Side-chain edits to a minibinder against a Bacteroidales polyamine enzyme

The chemical problem at this site is to cover a surface where charged, polar and nonpolar side chains lie close together. Burying the nonpolar ones can pay, but any polar group that loses its water needs a new partner. The target is spermidine synthase/S-adenosylmethionine decarboxylase from Bacteroidales, possibly just one domain of it, and the binder is a helical protein of 88 residues.

Target sequence: MAKEILIDFFNCDTLVIDNLEALKKITKLIVEEINSKIVEETWHVFQPVGITYVAVIAKSHVTIHTWPEKKAAAVDIFSCEDSIPDNFIERIQSEFHAESHKKQIVIRYI

Starting binder: MTFRKYLIRQLDKIYEALRNEDLSEEEVIKVFEKAAEEVEKEFEEQLEEILREGDSEEGREEARELTRDFGQFKYFFLRKLLQFLERQ

Backbone model:
């Protein structure tokens, strides 16, 4: 059973969320936490600010959208894992230097 | 104020200035140059303060963190400037 984990991070560090290389590092951490590998990646760097990053991972994907002007980031994780690791989202929050998050978990009946 | 928070404030100033679509390429470059000068000065001042406090493991770790944040900012700053110039 697959699930989508939708996470909004608030009061993020601008040096992280407007930085493509930082987003690549965070994505690698996420993918390792769910025992997967990045197969393909693509991104778009918006003017004047903001990034959309997409990683195709084994059997799924991870996406990150950022709004540096709002100091916010949205992370979508499609995962085939039965459970998420303890404190997984808090570790991601720490990488964004975010003050808080809100999450939703959507079950996929595939 | 920590150096990283200072850097974020400098980026906020750059982003505010760049919202003005009437700025010429030269004016944008001056915004970036002024920010770079201010950040370098602040880095040197904070590093000097750390070194003035003597040699300790805590001071050495503070200096490493300061230097890493400065390096990260310089790389990010260059990429943003190049990104802007590629649009011209």
């Amino acid at each position: 059973m697959a699930k989508e984990i939708l996470i909004d991070f608030f009061n993020c560090d601008t040096l992280v969320i407007d930085n493509l290389e930082a987003l690549k590092k965070i994505t690698k951490l996420i993918v390792e936490e769910i025992n997967s590998k990045i197969v393909e990646e693509t991104w778009h760097v918006f003017q004047p600010v903001g990034i959309t990053y997409v990683a195709v991972i084994a059997k799924s994907h991870v996406t990150i959208h950022t709004w540096p002007e709002k100091k916010a980031a949205a992370v979508d994780i499609f995962s085939c894992e039965d459970s998420i690791p303890d404190n997984f989202i808090e570790r991601i929050q720490s990488e964004f230097h975010a003050e808080s998050h809100k999450k939703q978990i959507v079950i996929r009946y595939i | 104020m920590t150096f990283r928070k200072y850097l974020i404030r400098q980026l906020d100033k750059i982003y505010e200035a760049l919202r003005n679509e009437d700025l010429s390429e030269e004016e944008v470059i001056k915004v970036f140059e002024k920010a770079a000068e201010e950040v370098e000065k602040e880095f040197e001042e904070q590093l000097e303060e750390i070194l003035r406090e003597g040699d300790s493991e805590e001071g050495r770790e503070e200096a490493r963190e300061l230097t890493r944040d400065f390096g990260q900012f310089k790389y990010f700053f260059l990429r943003k400037l190049l990104q802007f110039l590629e649009r011209q």

All structures and binding outcomes here are computed by a model, and none is measured. Each variant carries one edit to the binder and is compared with the reference, meaning the best design so far. The first reference is the starting binder, which the model cannot place on the target with confidence.

Variant 1. D12N turns an acid on binder helix 1 into a neutral amide of similar size. With the reference unplaced, Asp12 has no assignable partner. The edit is predicted to diminish binding. The variant's placement is also uncertain, so contacts cannot say why the charge might matter.

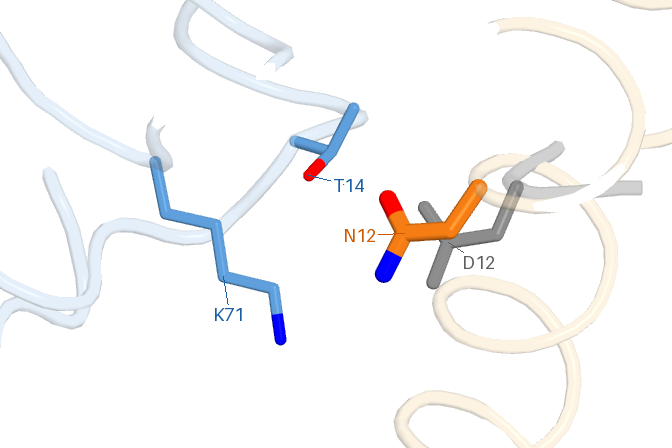
D12N near target Thr14 and Lys71, with the old side chain in gray, the new one in orange and target residues in blue. The close-ups each come from a single predicted structure, whose polar contacts are dashed; only those that persist from model to model count as bonds in the text.

Variant 2. R87I replaces an arginine near the end of binder helix 3, also without defined contacts, with a branched hydrocarbon. Predicted binding stays about level. No reliable binding mode emerges, and the starting binder remains the reference.

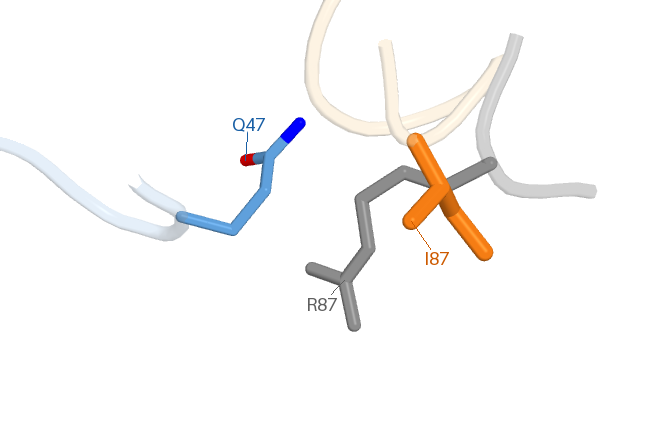
R87I beside target Gln47.

Variant 3. R4Q removes a positive charge near the start of helix 1, where the partners of binder Arg4 are still undefined. This variant is predicted to diminish binding. Its position on the target remains unsettled. A lost attraction to acidic target residues is conceivable, but no contact establishes it.

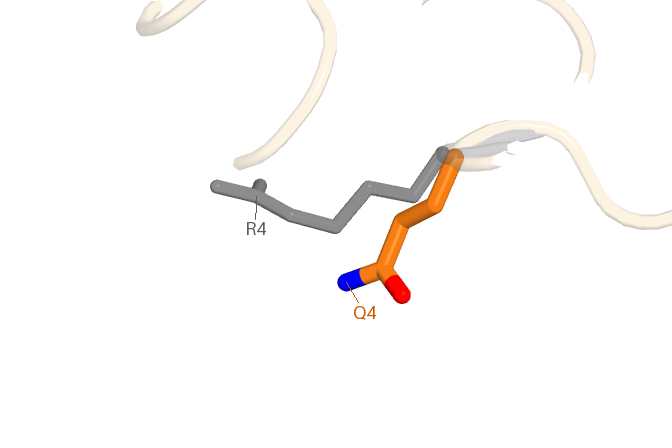
R4Q with the old binder laid onto the new pose, where no target residue is close enough to be drawn.

Variant 4. F76R exchanges an aromatic ring on helix 3 for a long, charged side chain. No contacts can yet be assigned to binder Phe76. The model predicts diminished binding, again without a dependable placement. The position may prefer a nonpolar residue, though there is no interface to check this against.

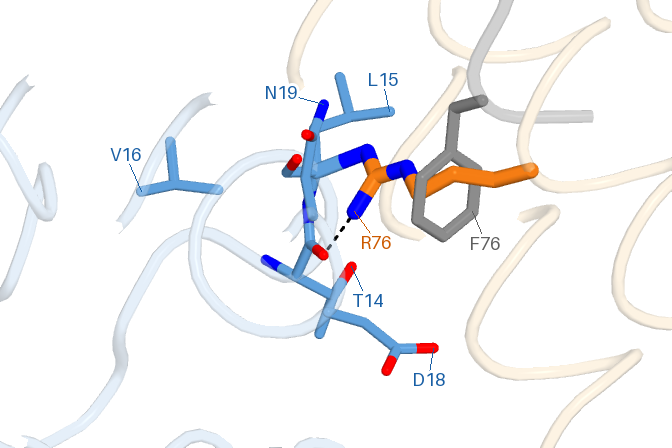
F76R with target Thr14, Leu15, Val16, Asp18 and Asn19.

Variant 5. I8Q puts a polar amide in place of binder Ile8, a helix 1 residue with no defined partner. The edit is predicted to boost binding greatly, and the binder now takes up a credible position. Gln8 lies against target Asp13 and forms hydrogen bonds with Asp13 and Thr14, including the Thr14 backbone. An amide can both donate and accept hydrogen bonds, which isoleucine cannot, and this probably helps fix the helix against a polar stretch of the target. I8Q is carried forward in the new reference.

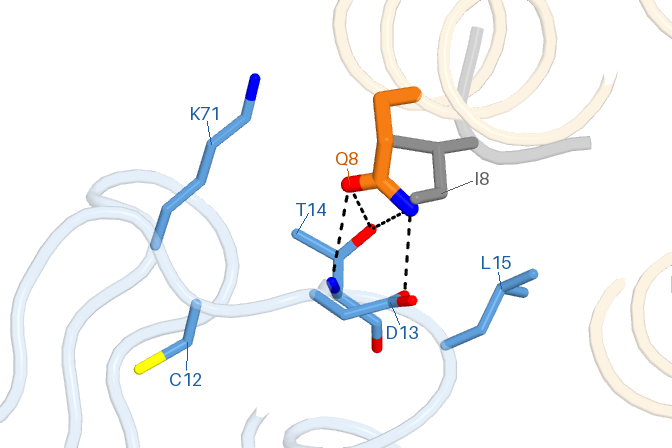
I8Q among target Cys12, Asp13, Thr14, Leu15 and Lys71.

Variant 6. Q72V shortens a helix 3 glutamine that only grazes target Leu15. Predicted binding is sharply diminished, and the model can no longer place the binder reliably. So light a contact does not explain a loss this large. Valine branches close to the backbone and favors helices less than glutamine does, so the cause may lie in the binder's own structure.

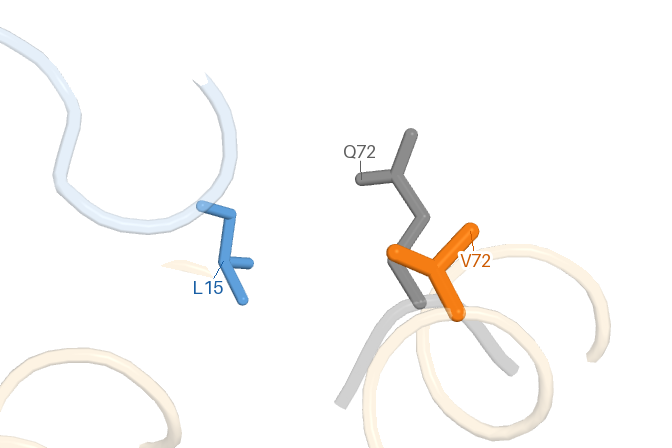
Q72V beside target Leu15.

Variant 7. Q83H introduces an imidazole ring on helix 3, where the backbone of binder Gln83 makes a hydrogen bond to target Gln47. The change is predicted to diminish binding. His83 rests against Gln47 and hydrogen-bonds to it, and binder Arg87 also settles against that residue. However, binder Arg79 loses its hydrogen bond to the backbone of target Asp18. The ring may gain its local contacts at the cost of the fit further along the helix.

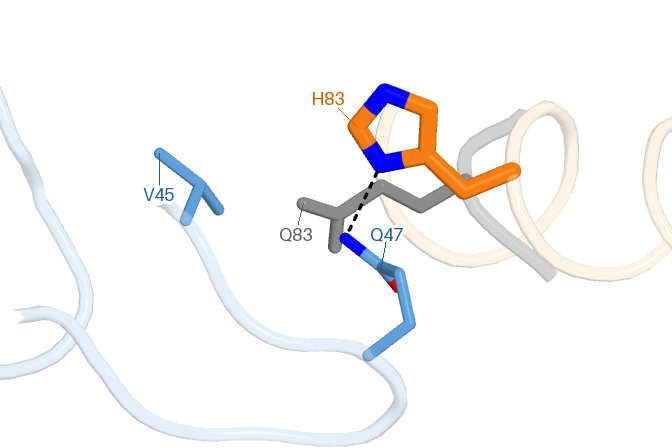
Q83H near target Val45 and Gln47.

Variant 8. D12A cuts binder Asp12 back to a methyl side chain. In the current reference, this aspartate forms a salt bridge with target Lys71. The computed outcome is diminished binding. Ala12 keeps no lasting contact with the target, and the hydrogen bond from the binder's Gln83 backbone to target Gln47 also goes. Since asparagine fared worse here too, in the starting binder, the negative charge is probably what this position contributes.

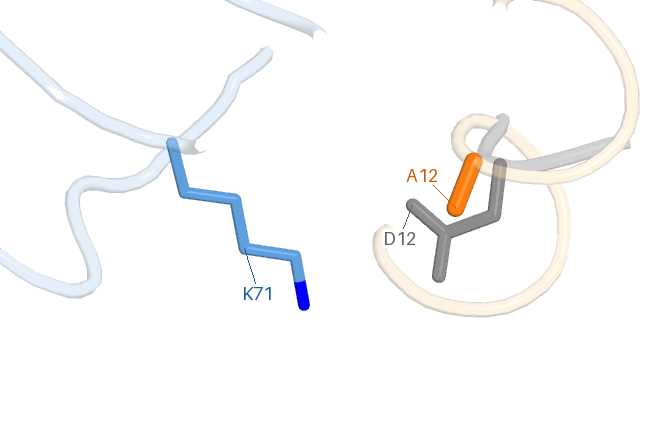
D12A opposite target Lys71.

Variant 9. R87Y places an aromatic ring at binder position 87, where arginine only brushes target Gln47. Binding is predicted to be essentially unchanged, so the reference stays. Tyr87 lies more fully against Gln47, while the backbone hydrogen bond from binder Gln83 to that residue disappears. The two effects may cancel. Together with the neutral isoleucine result, this suggests a tolerant position at the edge of the interface.

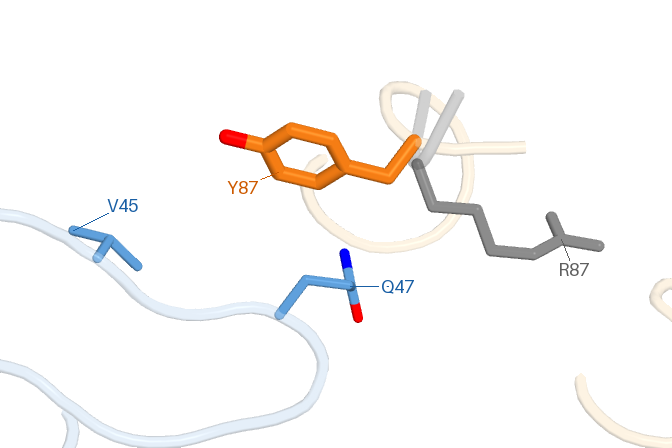
R87Y near target Val45 and Gln47.

Variant 10. Q83N keeps the amide of binder Gln83 but shortens its reach by one methylene. The reference contact is again the backbone hydrogen bond to target Gln47. This edit is predicted to diminish binding. Asn83 has no steady partner, and binder Tyr15 comes away from target Asp18. Binder Lys5 and Arg19 gain salt bridges with target Glu99 and Glu69, respectively, and binder Arg87 meets Gln47, but these do not appear to compensate. Both replacements at position 83 disturb distant contacts, so glutamine may best preserve the way the binder sits.

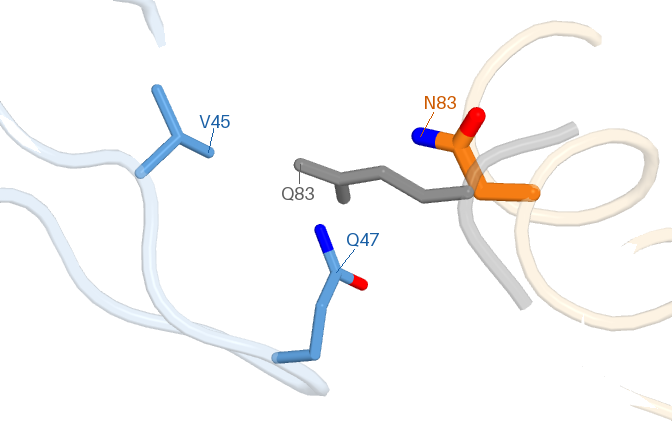
Q83N near target Val45 and Gln47.

Variant 11. L7N swaps a helix 1 leucine, in marginal contact with target Leu15, for a small polar residue. The model predicts greatly diminished binding and loses any clear placement of the binder. The direct contact seems too slight to account for this. Leu7 may also support packing between the binder's helices, which asparagine, being polar and a poor helix former, would do badly.

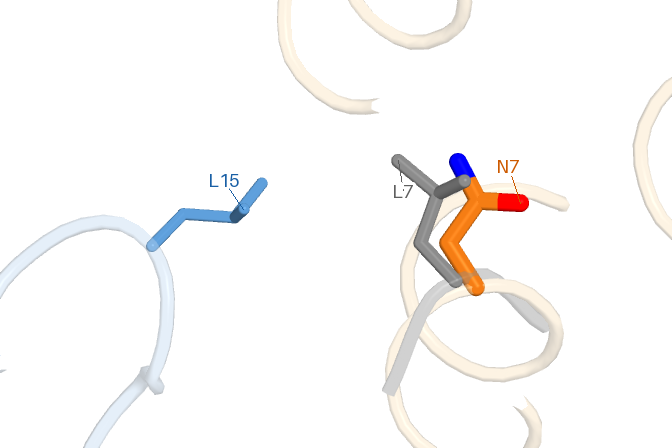
L7N beside target Leu15.

Variant 12. Q8E converts the amide of binder Gln8 to a carboxylate of nearly the same shape. Gln8 is hydrogen-bonded to target Asp13 and Thr14. The edit is predicted to diminish binding. Glu8 has only faint contact with target Cys12 and Lys71, and binder Arg4 leaves target Leu15, although binder Arg19 gains a salt bridge with target Glu69. A carboxylate cannot donate hydrogen bonds and should be repelled by Asp13. With isoleucine also inferior, the position seems to need a neutral polar group.

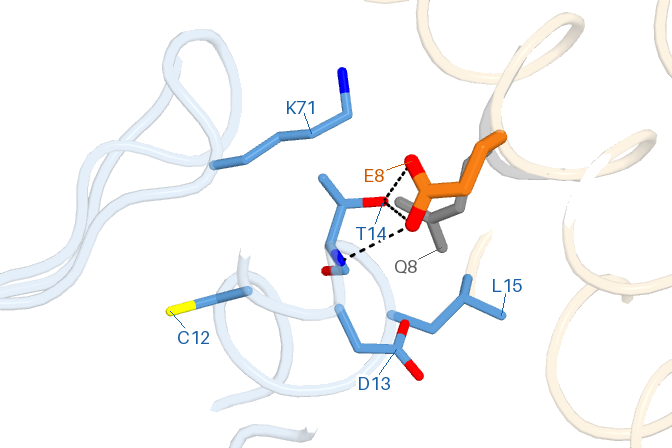
Q8E among target Cys12, Asp13, Thr14, Leu15 and Lys71.

Variant 13. L18F enlarges a helix 1 leucine that lightly touches the target loop residues Pro48 and Val49. Diminished binding is the prediction. Phe18 does press against both residues, but binder Arg79 and Lys80 lose their hydrogen bonds to the target backbone at Asp18 and Pro48, respectively. The larger ring may hold helix 3 away from the surface, costing more than the added packing returns.

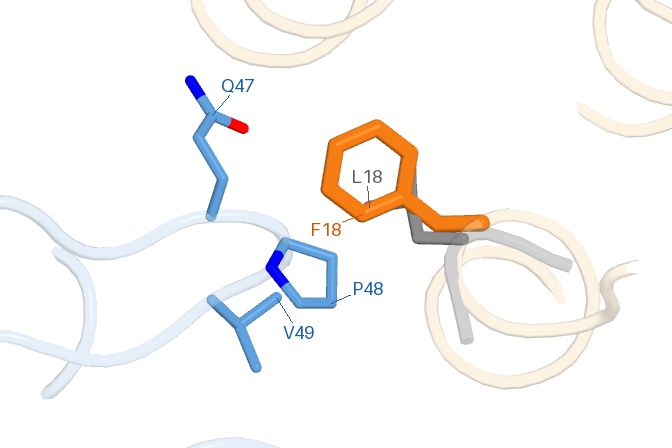
L18F at target Gln47, Pro48 and Val49.

Variant 14. R19L replaces binder Arg19, which lies against target Glu69 on helix 1's side of the interface, with a shorter, uncharged residue. The edit is predicted to boost binding. Leu19 keeps the contact with Glu69 and adds one with target Pro48. Arginine has no salt bridge to give up in the reference, and a compact hydrocarbon probably suits the proline ring better. R19L joins I8Q in the reference.

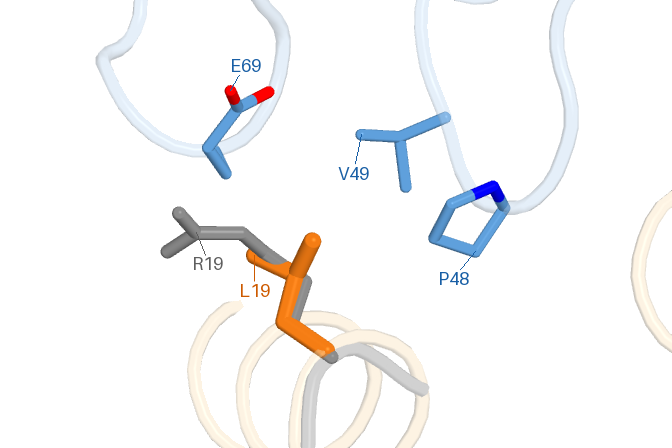
R19L with target Pro48, Val49 and Glu69.

Variant 15. L19F puts a larger, flat side chain at the same binder position, where leucine contacts target Pro48 and Glu69. This is predicted to diminish binding. Phe19 retains both partners and reaches target Val49 as well, but binder Lys80 no longer rests on target Asp18. As at position 18, extra bulk beside this loop seems to disturb helix 3. Leucine stays.

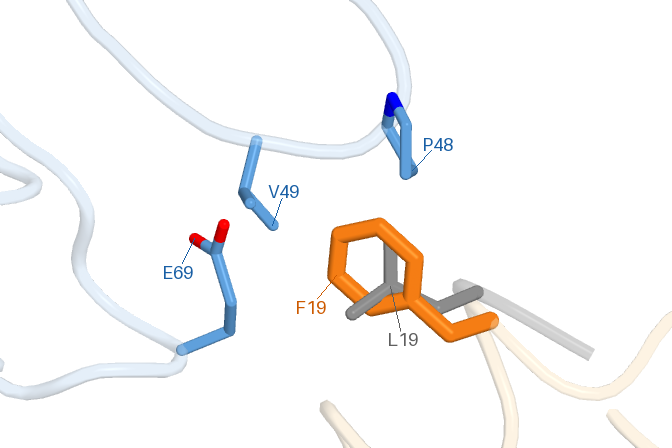
L19F with target Pro48, Val49 and Glu69.

Variant 16. F76I trades the ring of binder Phe76, which sits on target Leu15 and Asp18, for a smaller branched side chain. Predicted binding receives a large boost. Ile76 keeps both partners, and helix 1 makes new contacts: binder Leu7 and Gln8 close on target Leu15, and binder Leu11 on target Thr14. In exchange, binder Gln8 loses one hydrogen bond to target Thr14, binder Lys80 its packing on target Asp18, and binder Gln83 a hydrogen bond to the backbone of target Phe46. The smaller residue probably lets both helices enclose Leu15. Given the earlier arginine result, a compact nonpolar side chain appears best here. F76I is carried forward with I8Q and R19L.

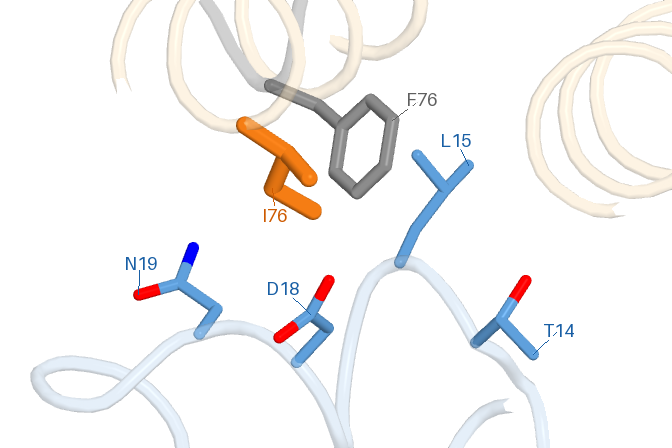
F76I with target Thr14, Leu15, Asp18 and Asn19.

Variant 17. R79Y changes a helix 3 arginine that now only skims target Leu20 and Val45. The model predicts little change in binding. Tyr79 settles onto Val45, and binder Gln83 recovers its hydrogen bonds with the target's Phe46 backbone and Gln47. These added contacts bring no clear advantage, for reasons they do not reveal, and the edit is not kept.

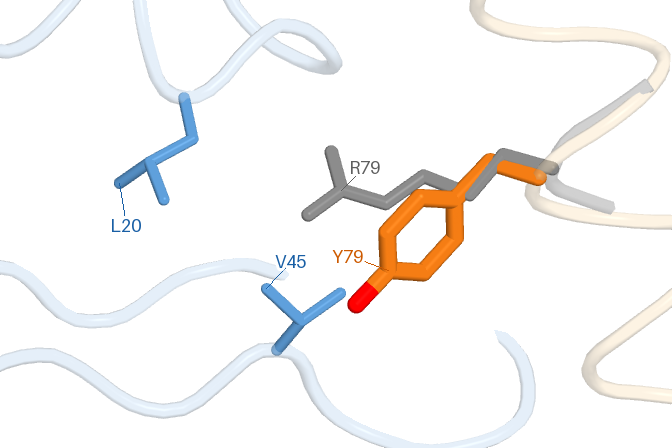
R79Y near target Leu20 and Val45.

Variant 18. F73I makes a ring-to-branched exchange at binder Phe73, a helix 3 residue in slight contact with target Leu15. The edit is predicted to diminish binding. Ile73 is just as marginal a partner for Leu15. Binder Lys80 regains its packing on target Asp18, and binder Gln83 its hydrogen bonds to target Phe46 and Gln47. But binder Gln8 loses its bond to target Asp13, binder Leu18 leaves target Pro48, and binder Ile76 leaves Asp18. Phe73 may brace the helices from within, so an exchange that helps at position 76 does not transfer here.

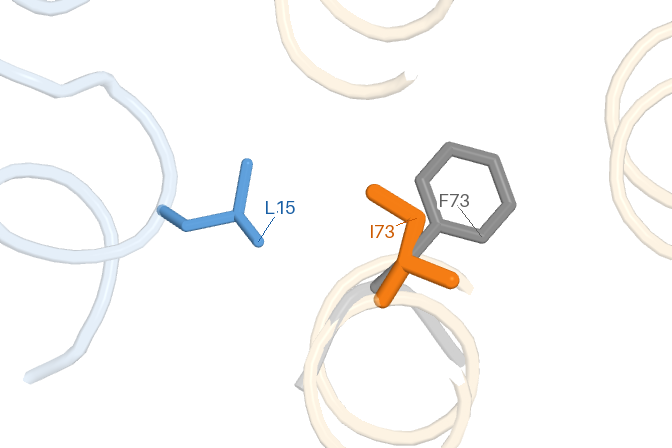
F73I beside target Leu15.

The best design overall is variant 16, which combines I8Q, R19L and F76I. It is predicted to bind far better than the starting binder, and its interface is modelled with confidence.

Final binder: MTFRKYLQRQLDKIYEALLNEDLSEEEVIKVFEKAAEEVEKEFEEQLEEILREGDSEEGREEARELTRDFGQFKYIFLRKLLQFLERQ

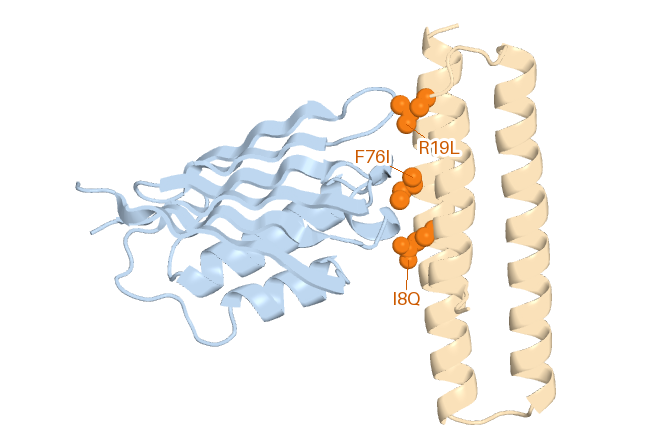
The whole final complex, with the target in pale blue, the binder in pale orange and the side chains that differ from the start as orange spheres.

The predictions favor a binder that surrounds target Leu15 using helices 1 and 3. Binder Leu7, Leu11 and Ile76 supply the nonpolar surface, helped by Arg4 and Gln8, and position 76 does best with a compact hydrocarbon. At the target's Pro48 and Val49 loop, medium-sized leucines at binder positions 18 and 19 are preferred.

Around these patches, the predictions favor matched polar partners. Binder position 8 needs a neutral amide for target Asp13 and the Thr14 backbone, and position 12 an acid for target Lys71. In the final model, binder Arg4 forms a salt bridge with target Asp13, while binder Tyr15 and Lys80 engage target Asp18 through a hydrogen bond and a salt bridge. Tyr15 also spans target Thr14, Val49, Pro68 and Glu69, although neither it nor Lys80 is tested by an edit. Binder Gln83, beside target Gln47, is best retained, whereas positions 79 and 87 tolerate the replacements tried.

The predictions disfavor an acid or isoleucine at binder position 8, arginine at 76, phenylalanine at 18 or 19, and loss of charge at 4 or 12. They also argue for keeping Leu7, Gln72 and Phe73, whose replacement is costly even where direct contact with the target is light. On this surface, an added contact is of doubtful value if it disturbs how the two helices sit together.